Side-chain swaps in an antibody Fv against PncC

The chosen site on nicotinamide-nucleotide amidohydrolase PncC poses a problem of mixed chemistry. Nonpolar side chains lie beside acidic and basic ones, across a helix, neighbouring strands and loops, so an antibody must cover greasy surface while accommodating charges and exposed backbone. All structures and outcomes here come from computation, and none has been measured experimentally.

Target sequence: MTLARDVVAAAIAKGLTITTAESCTGGMVSAAITDIAGSSAMFERGFVTYSNTAKVEMVSVSEATLDAHGAVSEEVAAQMATGAANAARADVAVSITGIAGPGGSEHKPEGRVCFGVAAGGSVQTKTVEFGPIGRAQVRQRSVEAALTLIAEAIDSL

Starting antibody: VH: EVKLEESGGGLVQPGGSMKLSCVASGFEFENYWMNWVRQSPEKGLEWVAEIRNYNRKSGTHYAESVKGRFTISRDDSKSSVYLQMNNLRPEDTGIYYCTRDVFYNESYWGQGTLVTVSA VL: DIVLTQSPASLAVSLGQRATISCRASESLETELWNNLNWFQQKPGQPPKLLIYSADKLASGVPARFSGSGSGTDFSLNIHPMEEDDIAMYFCQQGKKRPMTFGGGTKLEIK

Modelled complex:
Amino acid sequence: MTLARDVVAAAIAKGLTITTAESCTGGMVSAAITDIAGSSAMFERGFVTYSNTAKVEMVSVSEATLDAHGAVSEEVAAQMATGAANAARADVAVSITGIAGPGGSEHKPEGRVCFGVAAGGSVQTKTVEFGPIGRAQVRQRSVEAALTLIAEAIDSL
Amino acid sequence: EVKLEESGGGLVQPGGSMKLSCVASGFEFENYWMNWVRQSPEKGLEWVAEIRNYNRKSGTHYAESVKGRFTISRDDSKSSVYLQMNNLRPEDTGIYYCTRDVFYNESYWGQGTLVTVSA
Amino acid sequence: DIVLTQSPASLAVSLGQRATISCRASESLETELWNNLNWFQQKPGQPPKLLIYSADKLASGVPARFSGSGSGTDFSLNIHPMEEDDIAMYFCQQGKKRPMTFGGGTKLEIK
Repeated sequence: MTLARDVVAAAIAKGLTITTAESCTGGMVSAAITDIAGSSAMFERGFVTYSNTAKVEMVSVSEATLDAHGAVSEEVAAQMATGAANAARADVAVSITGIAGPGGSEHKPEGRVCFGVAAGGSVQTKTVEFGPIGRAQVRQRSVEAALTLIAEAIDSL
Repeated sequence: EVKLEESGGGLVQPGGSMKLSCVASGFEFENYWMNWVRQSPEKGLEWVAEIRNYNRKSGTHYAESVKGRFTISRDDSKSSVYLQMNNLRPEDTGIYYCTRDVFYNESYWGQGTLVTVSA
Repeated sequence: DIVLTQSPASLAVSLGQRATISCRASESLETELWNNLNWFQQKPGQPPKLLIYSADKLASGVPARFSGSGSGTDFSLNIHPMEEDDIAMYFCQQGKKRPMTFGGGTKLEIK
């Protein structure tokens, strides 16, 4: 909650807009942002791209990239963030695609989450291995990481 | 295929003016920030100017050495970015590259256009 | 401005051996999740080409004999094994803070 408040204030102060492309977090990053009064000044929309089809249709992830790397990959996270930024005409986009569990997926372990951050035509990615800490904890830790990435992106602009 | 092609360089006397152009293709130009970076033997690679997408407040930024003399602009309908250079000095001599910044695992630079400022 | 200092300015390496180029930043390039240091290769008459991004990640199409390491203020580019195609200038570049800045370059040659 405090981190989300700082993100909203910093974005407003710099006149920046933020968007999201969420898979395993299911809209929780957008919810954290919009829980802050005044967030409509910096946040117009987010994308929940829970299926591969939604990633393609909503945020322009390529089918070739999904076929080659799977949905939980830095390659897909980069395309999700870029596609969201372009579709929303936002200054900063964060993407979250990961395995909340129970169990692994795509021959990848439970708790692996890939993040993308698009800002100004640059994009960076990171994989975090939260481990088998439970579905709720993977999702919550992913929200915290996403908000931290947004804050860093705002600071660099 | 992403392509950036600069033009407009040449020989100019100190105090003169010149306008560089860069035509882009192979990507949705209007969605990207664009930069000019120059290179000389004396100073190496130097960032010169940045223009952001869409007409935002604070949408242009300049290196201190060129501020007030150079103006970056863009025309999204022509997929083009420009650099108007006024009051040119010998230290502005170099190869000027039009660039799209590092994007994940890629970076795109044009071939460059030579600007020579000499009496 | 963040100053990037490369060393050495020139380096000659025998074919098949290891080349190591250093880049030091005047302040930390690290953020919470990554380092904002890139490496570029420039061959004569060509523009710079991205080799390494985020300090240690290979750019698209770059051979595995290139690798990057380091964090904070100290970074290295390694080339092993050295090949003739690697004769070039090499530059580090930071994107953490505006203005983006470049190292002074390292000329890499065959012994």

Residues are numbered sequentially along each chain, without a standard antibody scheme. Each trial makes a swap in the running best, initially the starting antibody, and is compared with it.

1. How does light-chain p.Thr31Pro, in CDR-L1, affect predicted binding? Result: Predicted binding is reduced. The threonine hydrogen-bonds to and rests against Glu152 on the target helix. Proline cannot donate a hydrogen bond and restricts the loop backbone. Either could matter, but the variant has no reliable pose to show which.

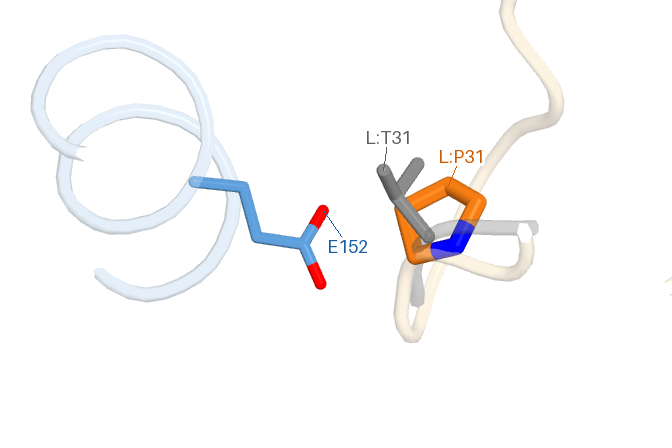
Light-chain p.Thr31Pro beside target Glu152, with the old side chain gray, the new one orange and the target blue. Here and below, any dashes link polar atoms that lie close in one sampled model; a bond that most other predictions lack is treated as absent in the text.

2. What follows from light-chain p.Lys57Tyr, in CDR-L2? Result: Predicted affinity decreases sharply. The lysine forms a salt bridge with target Glu74 and a hydrogen bond to the backbone of target Thr125. A neutral aromatic ring cannot supply that charge pairing, a plausible cost, although the model cannot place this variant with confidence.

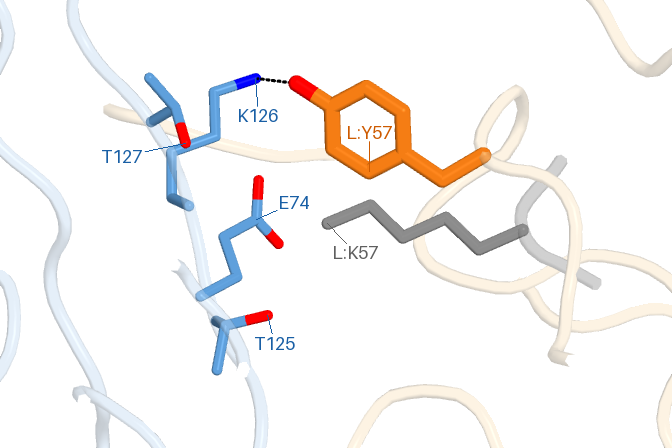
Light-chain p.Lys57Tyr with target Glu74, Thr125, Lys126 and Thr127.

3. How does heavy-chain p.Asn31Val, in CDR-H1, fare? Result: The variant is a much poorer predicted binder. The asparagine lies against Asn86 on a target helix. Branched, nonpolar valine may suit this polar neighbour badly, but without a dependable pose the size of the loss goes unexplained.

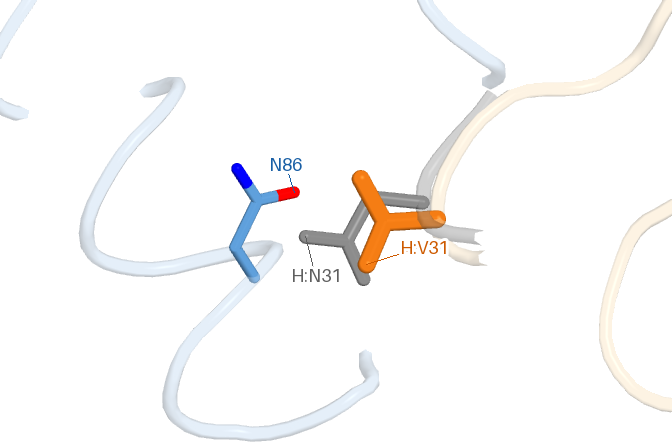
Heavy-chain p.Asn31Val near target Asn86, with the variant laid onto the earlier design's pose.

4. What does heavy-chain p.Tyr54Gly do in CDR-H2? Result: By the model, the antibody is less likely to bind. The tyrosine packs against Arg89 in a target loop, and aromatic rings are good partners for arginine. Glycine removes the ring and loosens the backbone, which may be why no trustworthy pose emerges.

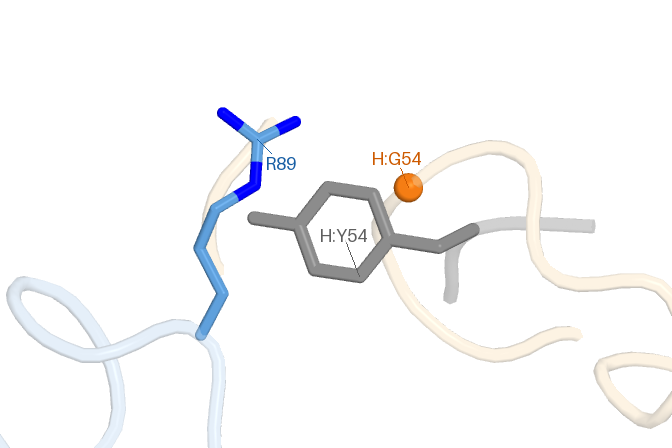
Heavy-chain p.Tyr54Gly beside target Arg89.

5. What is the effect of light-chain p.Arg98Lys, in CDR-L3? Result: Predicted binding is improved. The arginine hydrogen-bonds to the backbone of Leu157, the target's terminal residue. The lysine packs against Leu157 while its own backbone hydrogen-bonds to that of target Ser156. Its slimmer tip may let the loop settle better against the chain end while staying positive. This variant becomes the running best.

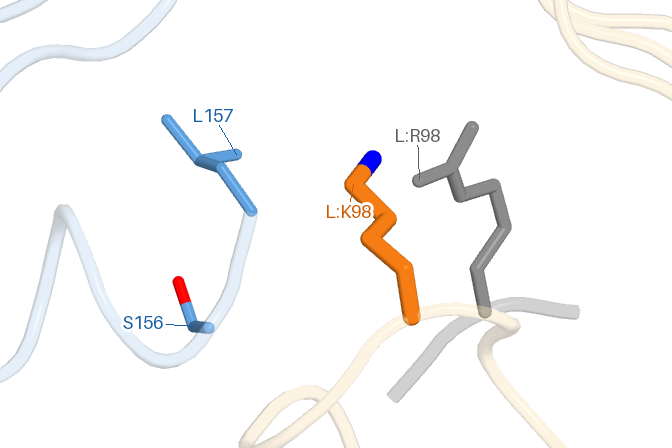
Light-chain p.Arg98Lys with target Ser156 and Leu157.

6. How does the model respond to light-chain p.Lys57Glu? Result: Predicted affinity decreases. The lysine's salt bridge with target Glu74 disappears, and the glutamate makes no lasting contact with the target. Reversing the charge probably turns an attraction into a repulsion.

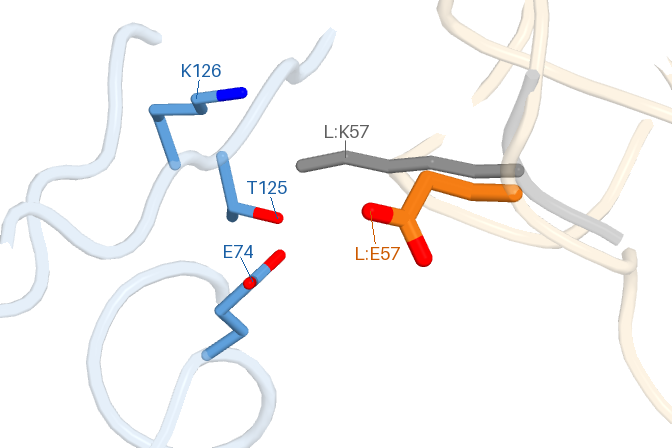
Light-chain p.Lys57Glu with target Glu74, Thr125 and Lys126.

7. What comes of heavy-chain p.Asn55Tyr, in CDR-H2? Result: This is a poorer predicted binder. The asparagine has no persistent target contact, whereas the tyrosine lies against target Arg89, and heavy-chain Arg56 gains packing on target Asp91. These additions do not explain the decline, and they show that extra contact need not help.

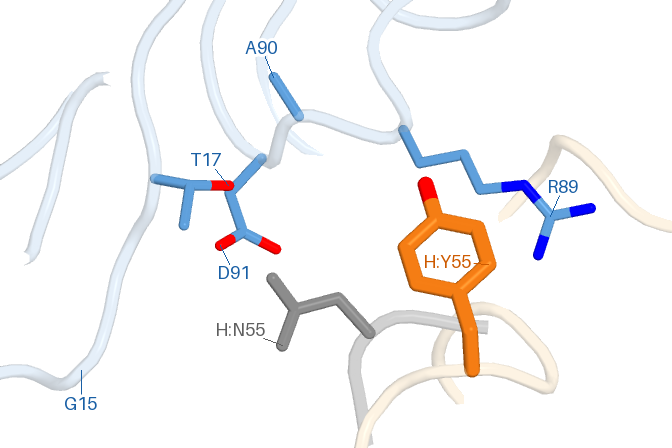
Heavy-chain p.Asn55Tyr with target Gly15, Thr17, Arg89, Ala90 and Asp91.

8. Where does light-chain p.Thr31Asn leave predicted affinity? Result: It decreases. Like the threonine, the asparagine both hydrogen-bonds to and packs against target Glu152. The contacts offer no explanation, so keeping that hydrogen bond is evidently not enough.

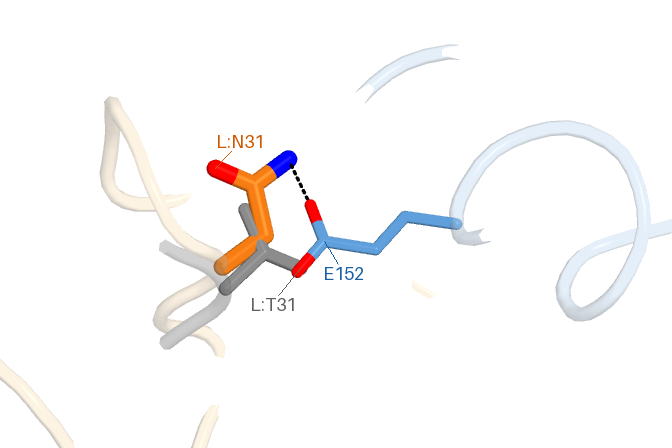
Light-chain p.Thr31Asn beside target Glu152.

9. How does light-chain p.Lys57Arg compare with the running best? Result: Predicted binding is reduced. Arginine keeps the salt bridge with target Glu74 and adds a hydrogen bond to the backbone of target Thr125, but heavy-chain Tyr32 loses its packing on target Gly121. Since tyrosine, glutamate and arginine all fall short, the position seems to need lysine's shape as well as its charge.

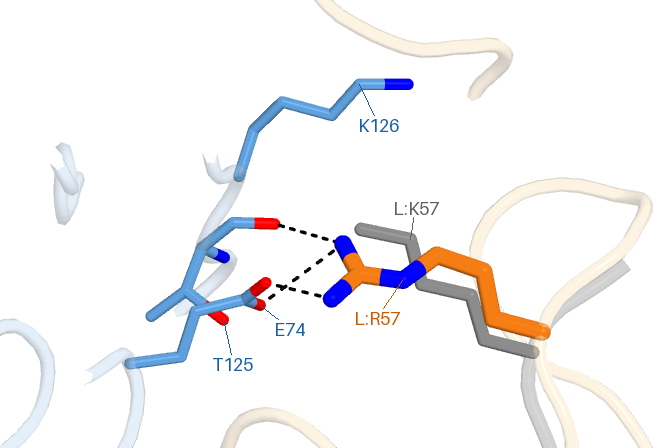
Light-chain p.Lys57Arg with target Glu74, Thr125 and Lys126.

10. What happens with heavy-chain p.Arg52Phe, in CDR-H2? Result: The variant is less likely to bind, by the model. The arginine only grazes target Leu16 and Leu157, and the phenylalanine just brushes target Gly120. Heavy-chain Trp33 takes over from Tyr32 against target Gly121, and light-chain Lys57 loses its salt bridge with target Glu74. The cost may therefore be indirect, arising from adjustments across the interface.

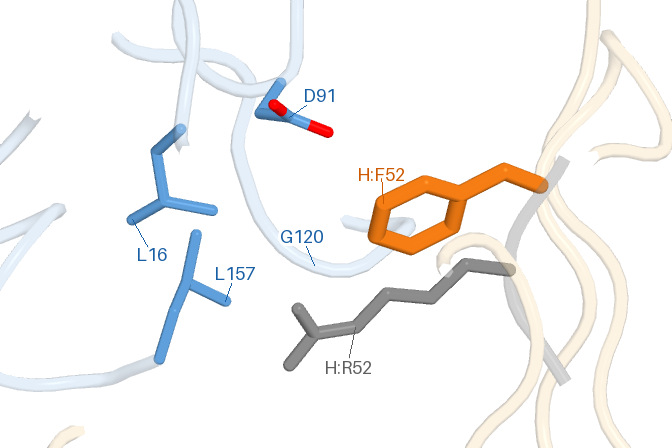
Heavy-chain p.Arg52Phe with target Leu16, Asp91, Gly120 and Leu157.

11. What is the outcome of light-chain p.Leu33Ile, in CDR-L1? Result: Predicted binding is essentially unchanged. Both residues hydrogen-bond through their backbone to target Lys126 and pack against it and target Leu149. Isoleucine also reaches target Thr148, and light-chain Trp34 gains a hydrogen bond to target Glu152. Either aliphatic shape appears to fill this space between strand and helix, and leucine stays.

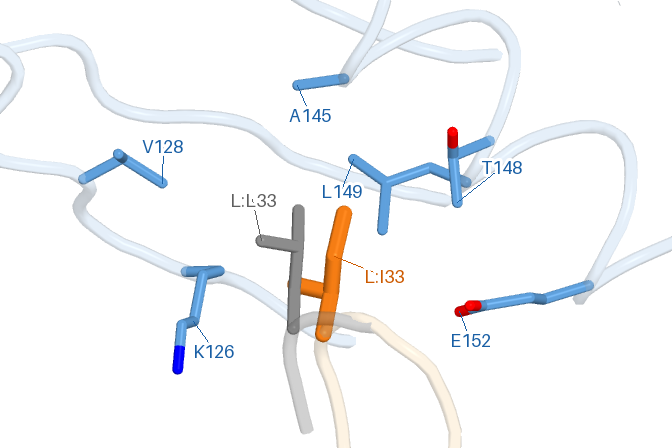
Light-chain p.Leu33Ile with target Lys126, Val128, Ala145, Thr148, Leu149 and Glu152.

12. How does light-chain p.Thr31Gln fare? Result: Predicted affinity stays about level. Glutamine still rests against target Glu152 but gives up the hydrogen bond, while light-chain Leu33 gains packing on target Phe115 and Val128. That packing may compensate, or the bond may contribute little, as the asparagine variant also allows. Threonine is retained.

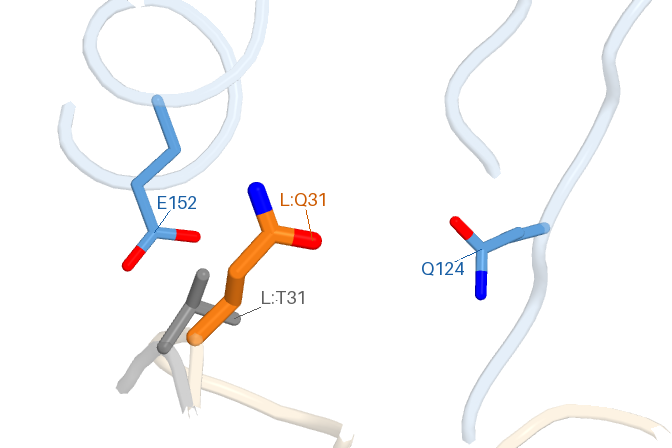
Light-chain p.Thr31Gln with target Gln124 and Glu152.

13. What does light-chain p.Glu32Phe do in CDR-L1? Result: Predicted affinity increases. The glutamate packs on target Thr148 but puts a negative charge close to target Glu152. Phenylalanine keeps the backbone hydrogen bond to Glu152 and spreads over Ala145, Thr148 and Leu149 on the helix. Relief of repulsion and better nonpolar cover probably both contribute. Heavy-chain Arg52 also gains a hydrogen bond to the backbone of target Leu157, while CDR-H3 loses contacts with target Glu75, Ser122 and Val123. The swap joins the running best.

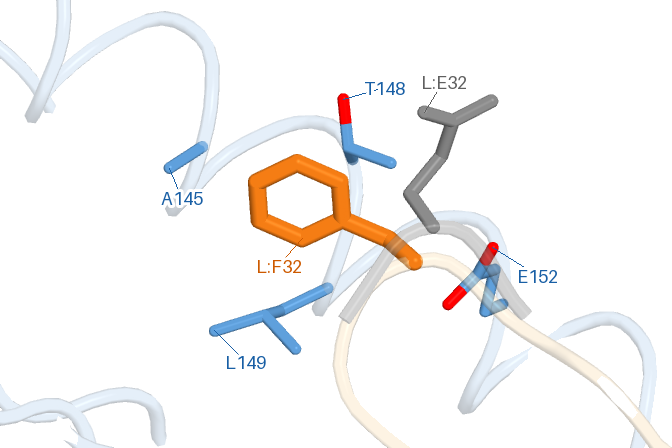
Light-chain p.Glu32Phe with target Ala145, Thr148, Leu149 and Glu152.

14. What follows from heavy-chain p.Tyr32Phe, in CDR-H1? Result: The variant is a better predicted binder. Either ring lies against Gly121 in a target loop. With the hydroxyl gone, heavy-chain Val102 and Phe103 gain packing on target Ala119, and Phe103 also on target Val117, although light-chain Phe32 slips off target Leu149. The less polar ring may let CDR-H3 sit more snugly on the strands. This swap is carried forward.

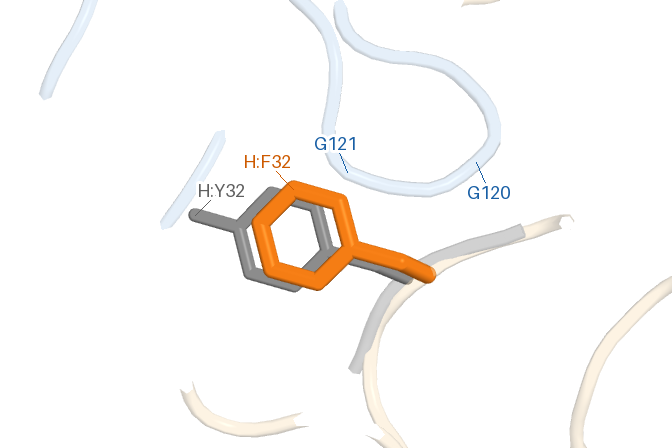
Heavy-chain p.Tyr32Phe with target Gly120 and Gly121.

15. What is the effect of light-chain p.Phe32Ala? Result: Predicted binding is greatly reduced. Alanine keeps the backbone hydrogen bond to target Glu152 and the contact with Thr148, but cannot reach Ala145. The pose shifts: heavy-chain Trp33 loses its contacts with target Asp91 and Gly120, and heavy-chain Arg52 its bond to target Leu157, despite new CDR-H3 contacts. Alanine is also uncharged, so the ring's bulk appears to matter in its own right.

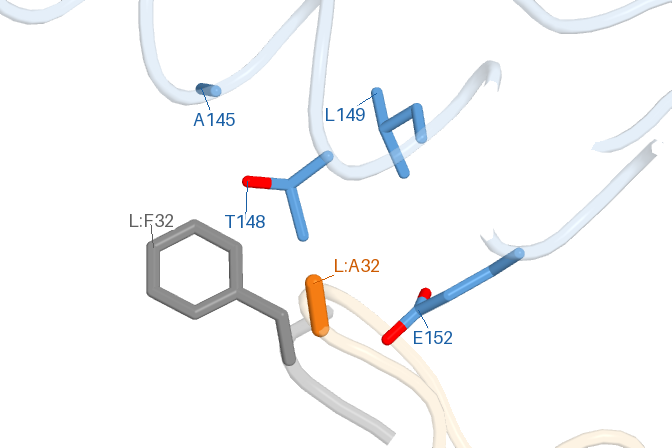
Light-chain p.Phe32Ala with target Ala145, Thr148, Leu149 and Glu152.

16. How does light-chain p.Gly95Asn, in CDR-L3, compare? Result: The model makes this variant less likely to bind. The glycine scarcely reaches target Ser156, and the asparagine finds no stable target partner. Heavy-chain Val102 loses packing on target Ala119, Gly120 and Ser122, while heavy-chain Tyr104 and light-chain Phe32 and Leu33 gain some elsewhere. An added side chain here may disturb the neighbouring loops.

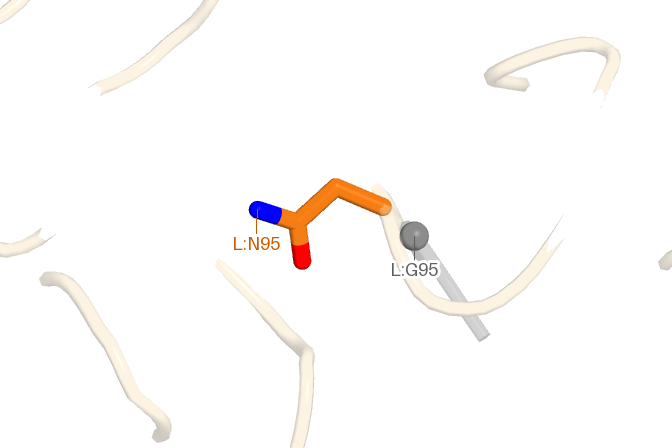
Light-chain p.Gly95Asn, with no target residue close enough to be drawn.

17. What comes of heavy-chain p.Arg52Ser? Result: Predicted affinity decreases steeply. The arginine now hydrogen-bonds to the backbone of target Leu157, whereas short serine makes no sustained target contact. The antibody shifts, heavy-chain Phe32 leaves target Gly121, and heavy-chain Trp33 trades its contacts with target Asp91 and Gly120 for packing on Gly121. A new hydrogen bond from heavy-chain Asn53 to target Asn86 does not make up the loss. Together with the phenylalanine variant, this suggests that arginine's long, charged side chain helps hold the pose.

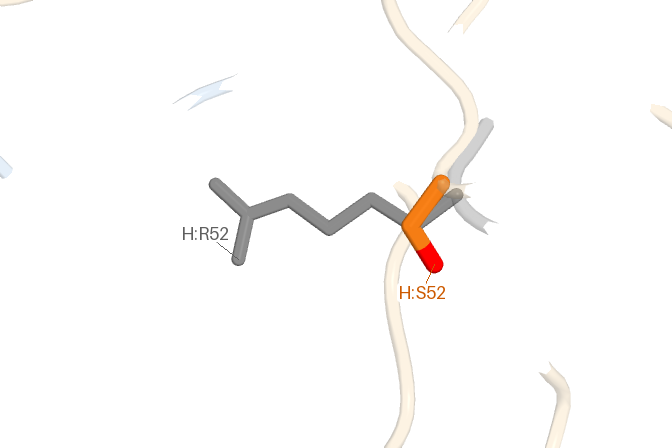
Heavy-chain p.Arg52Ser, with the old binder laid onto the new pose and no target residue close enough to be drawn.

The best design overall carries heavy-chain p.Tyr32Phe and light-chain p.Glu32Phe+p.Arg98Lys. It is a far better predicted binder than the starting antibody, and its interface is modelled with confidence.

Final sequence: VH: EVKLEESGGGLVQPGGSMKLSCVASGFEFENFWMNWVRQSPEKGLEWVAEIRNYNRKSGTHYAESVKGRFTISRDDSKSSVYLQMNNLRPEDTGIYYCTRDVFYNESYWGQGTLVTVSA VL: DIVLTQSPASLAVSLGQRATISCRASESLETFLWNNLNWFQQKPGQPPKLLIYSADKLASGVPARFSGSGSGTDFSLNIHPMEEDDIAMYFCQQGKKKPMTFGGGTKLEIK

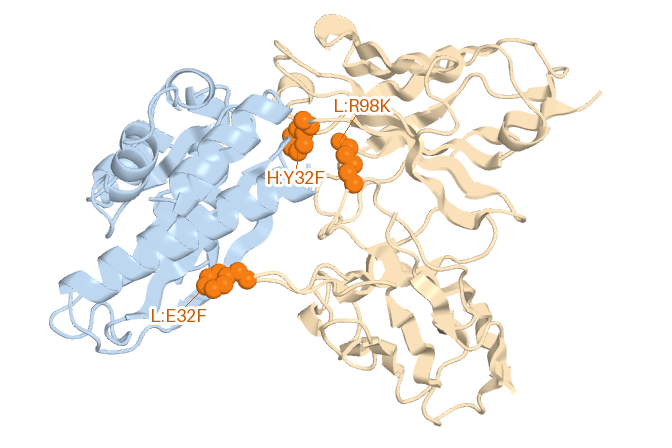
The whole final complex, with the target pale blue, the binder pale orange and the side chains that differ from the start as orange spheres.

For this target, the predictions favor nonpolar cover of the helix and strands. Light-chain position 32 needs a large, uncharged side chain such as phenylalanine against target Ala145 and Thr148. Light-chain position 33 takes leucine or isoleucine against target Lys126 and Leu149, and position 31 takes threonine or glutamine beside target Glu152. Heavy-chain position 32 prefers phenylalanine to tyrosine over target Gly121. Heavy-chain Trp33, Val102 and Phe103 and light-chain Trp34 carry much of the remaining packing, though no swap tests them.

Around that core, the predictions favor heavy-chain Arg52 and light-chain Lys98, both finally hydrogen-bonded to the backbone of target Leu157, with heavy-chain Asn31 against target Asn86 and Tyr54 against target Arg89. Lysine is also preferred at light-chain position 57, although its salt bridge is not among the final design's contacts. The modelled results argue against acidic side chains near target Glu152 or Glu74, proline or asparagine at light-chain position 31, shrinking light-chain Phe32 or heavy-chain Arg52 or Tyr54, and adding bulk at heavy-chain position 55 or light-chain position 95.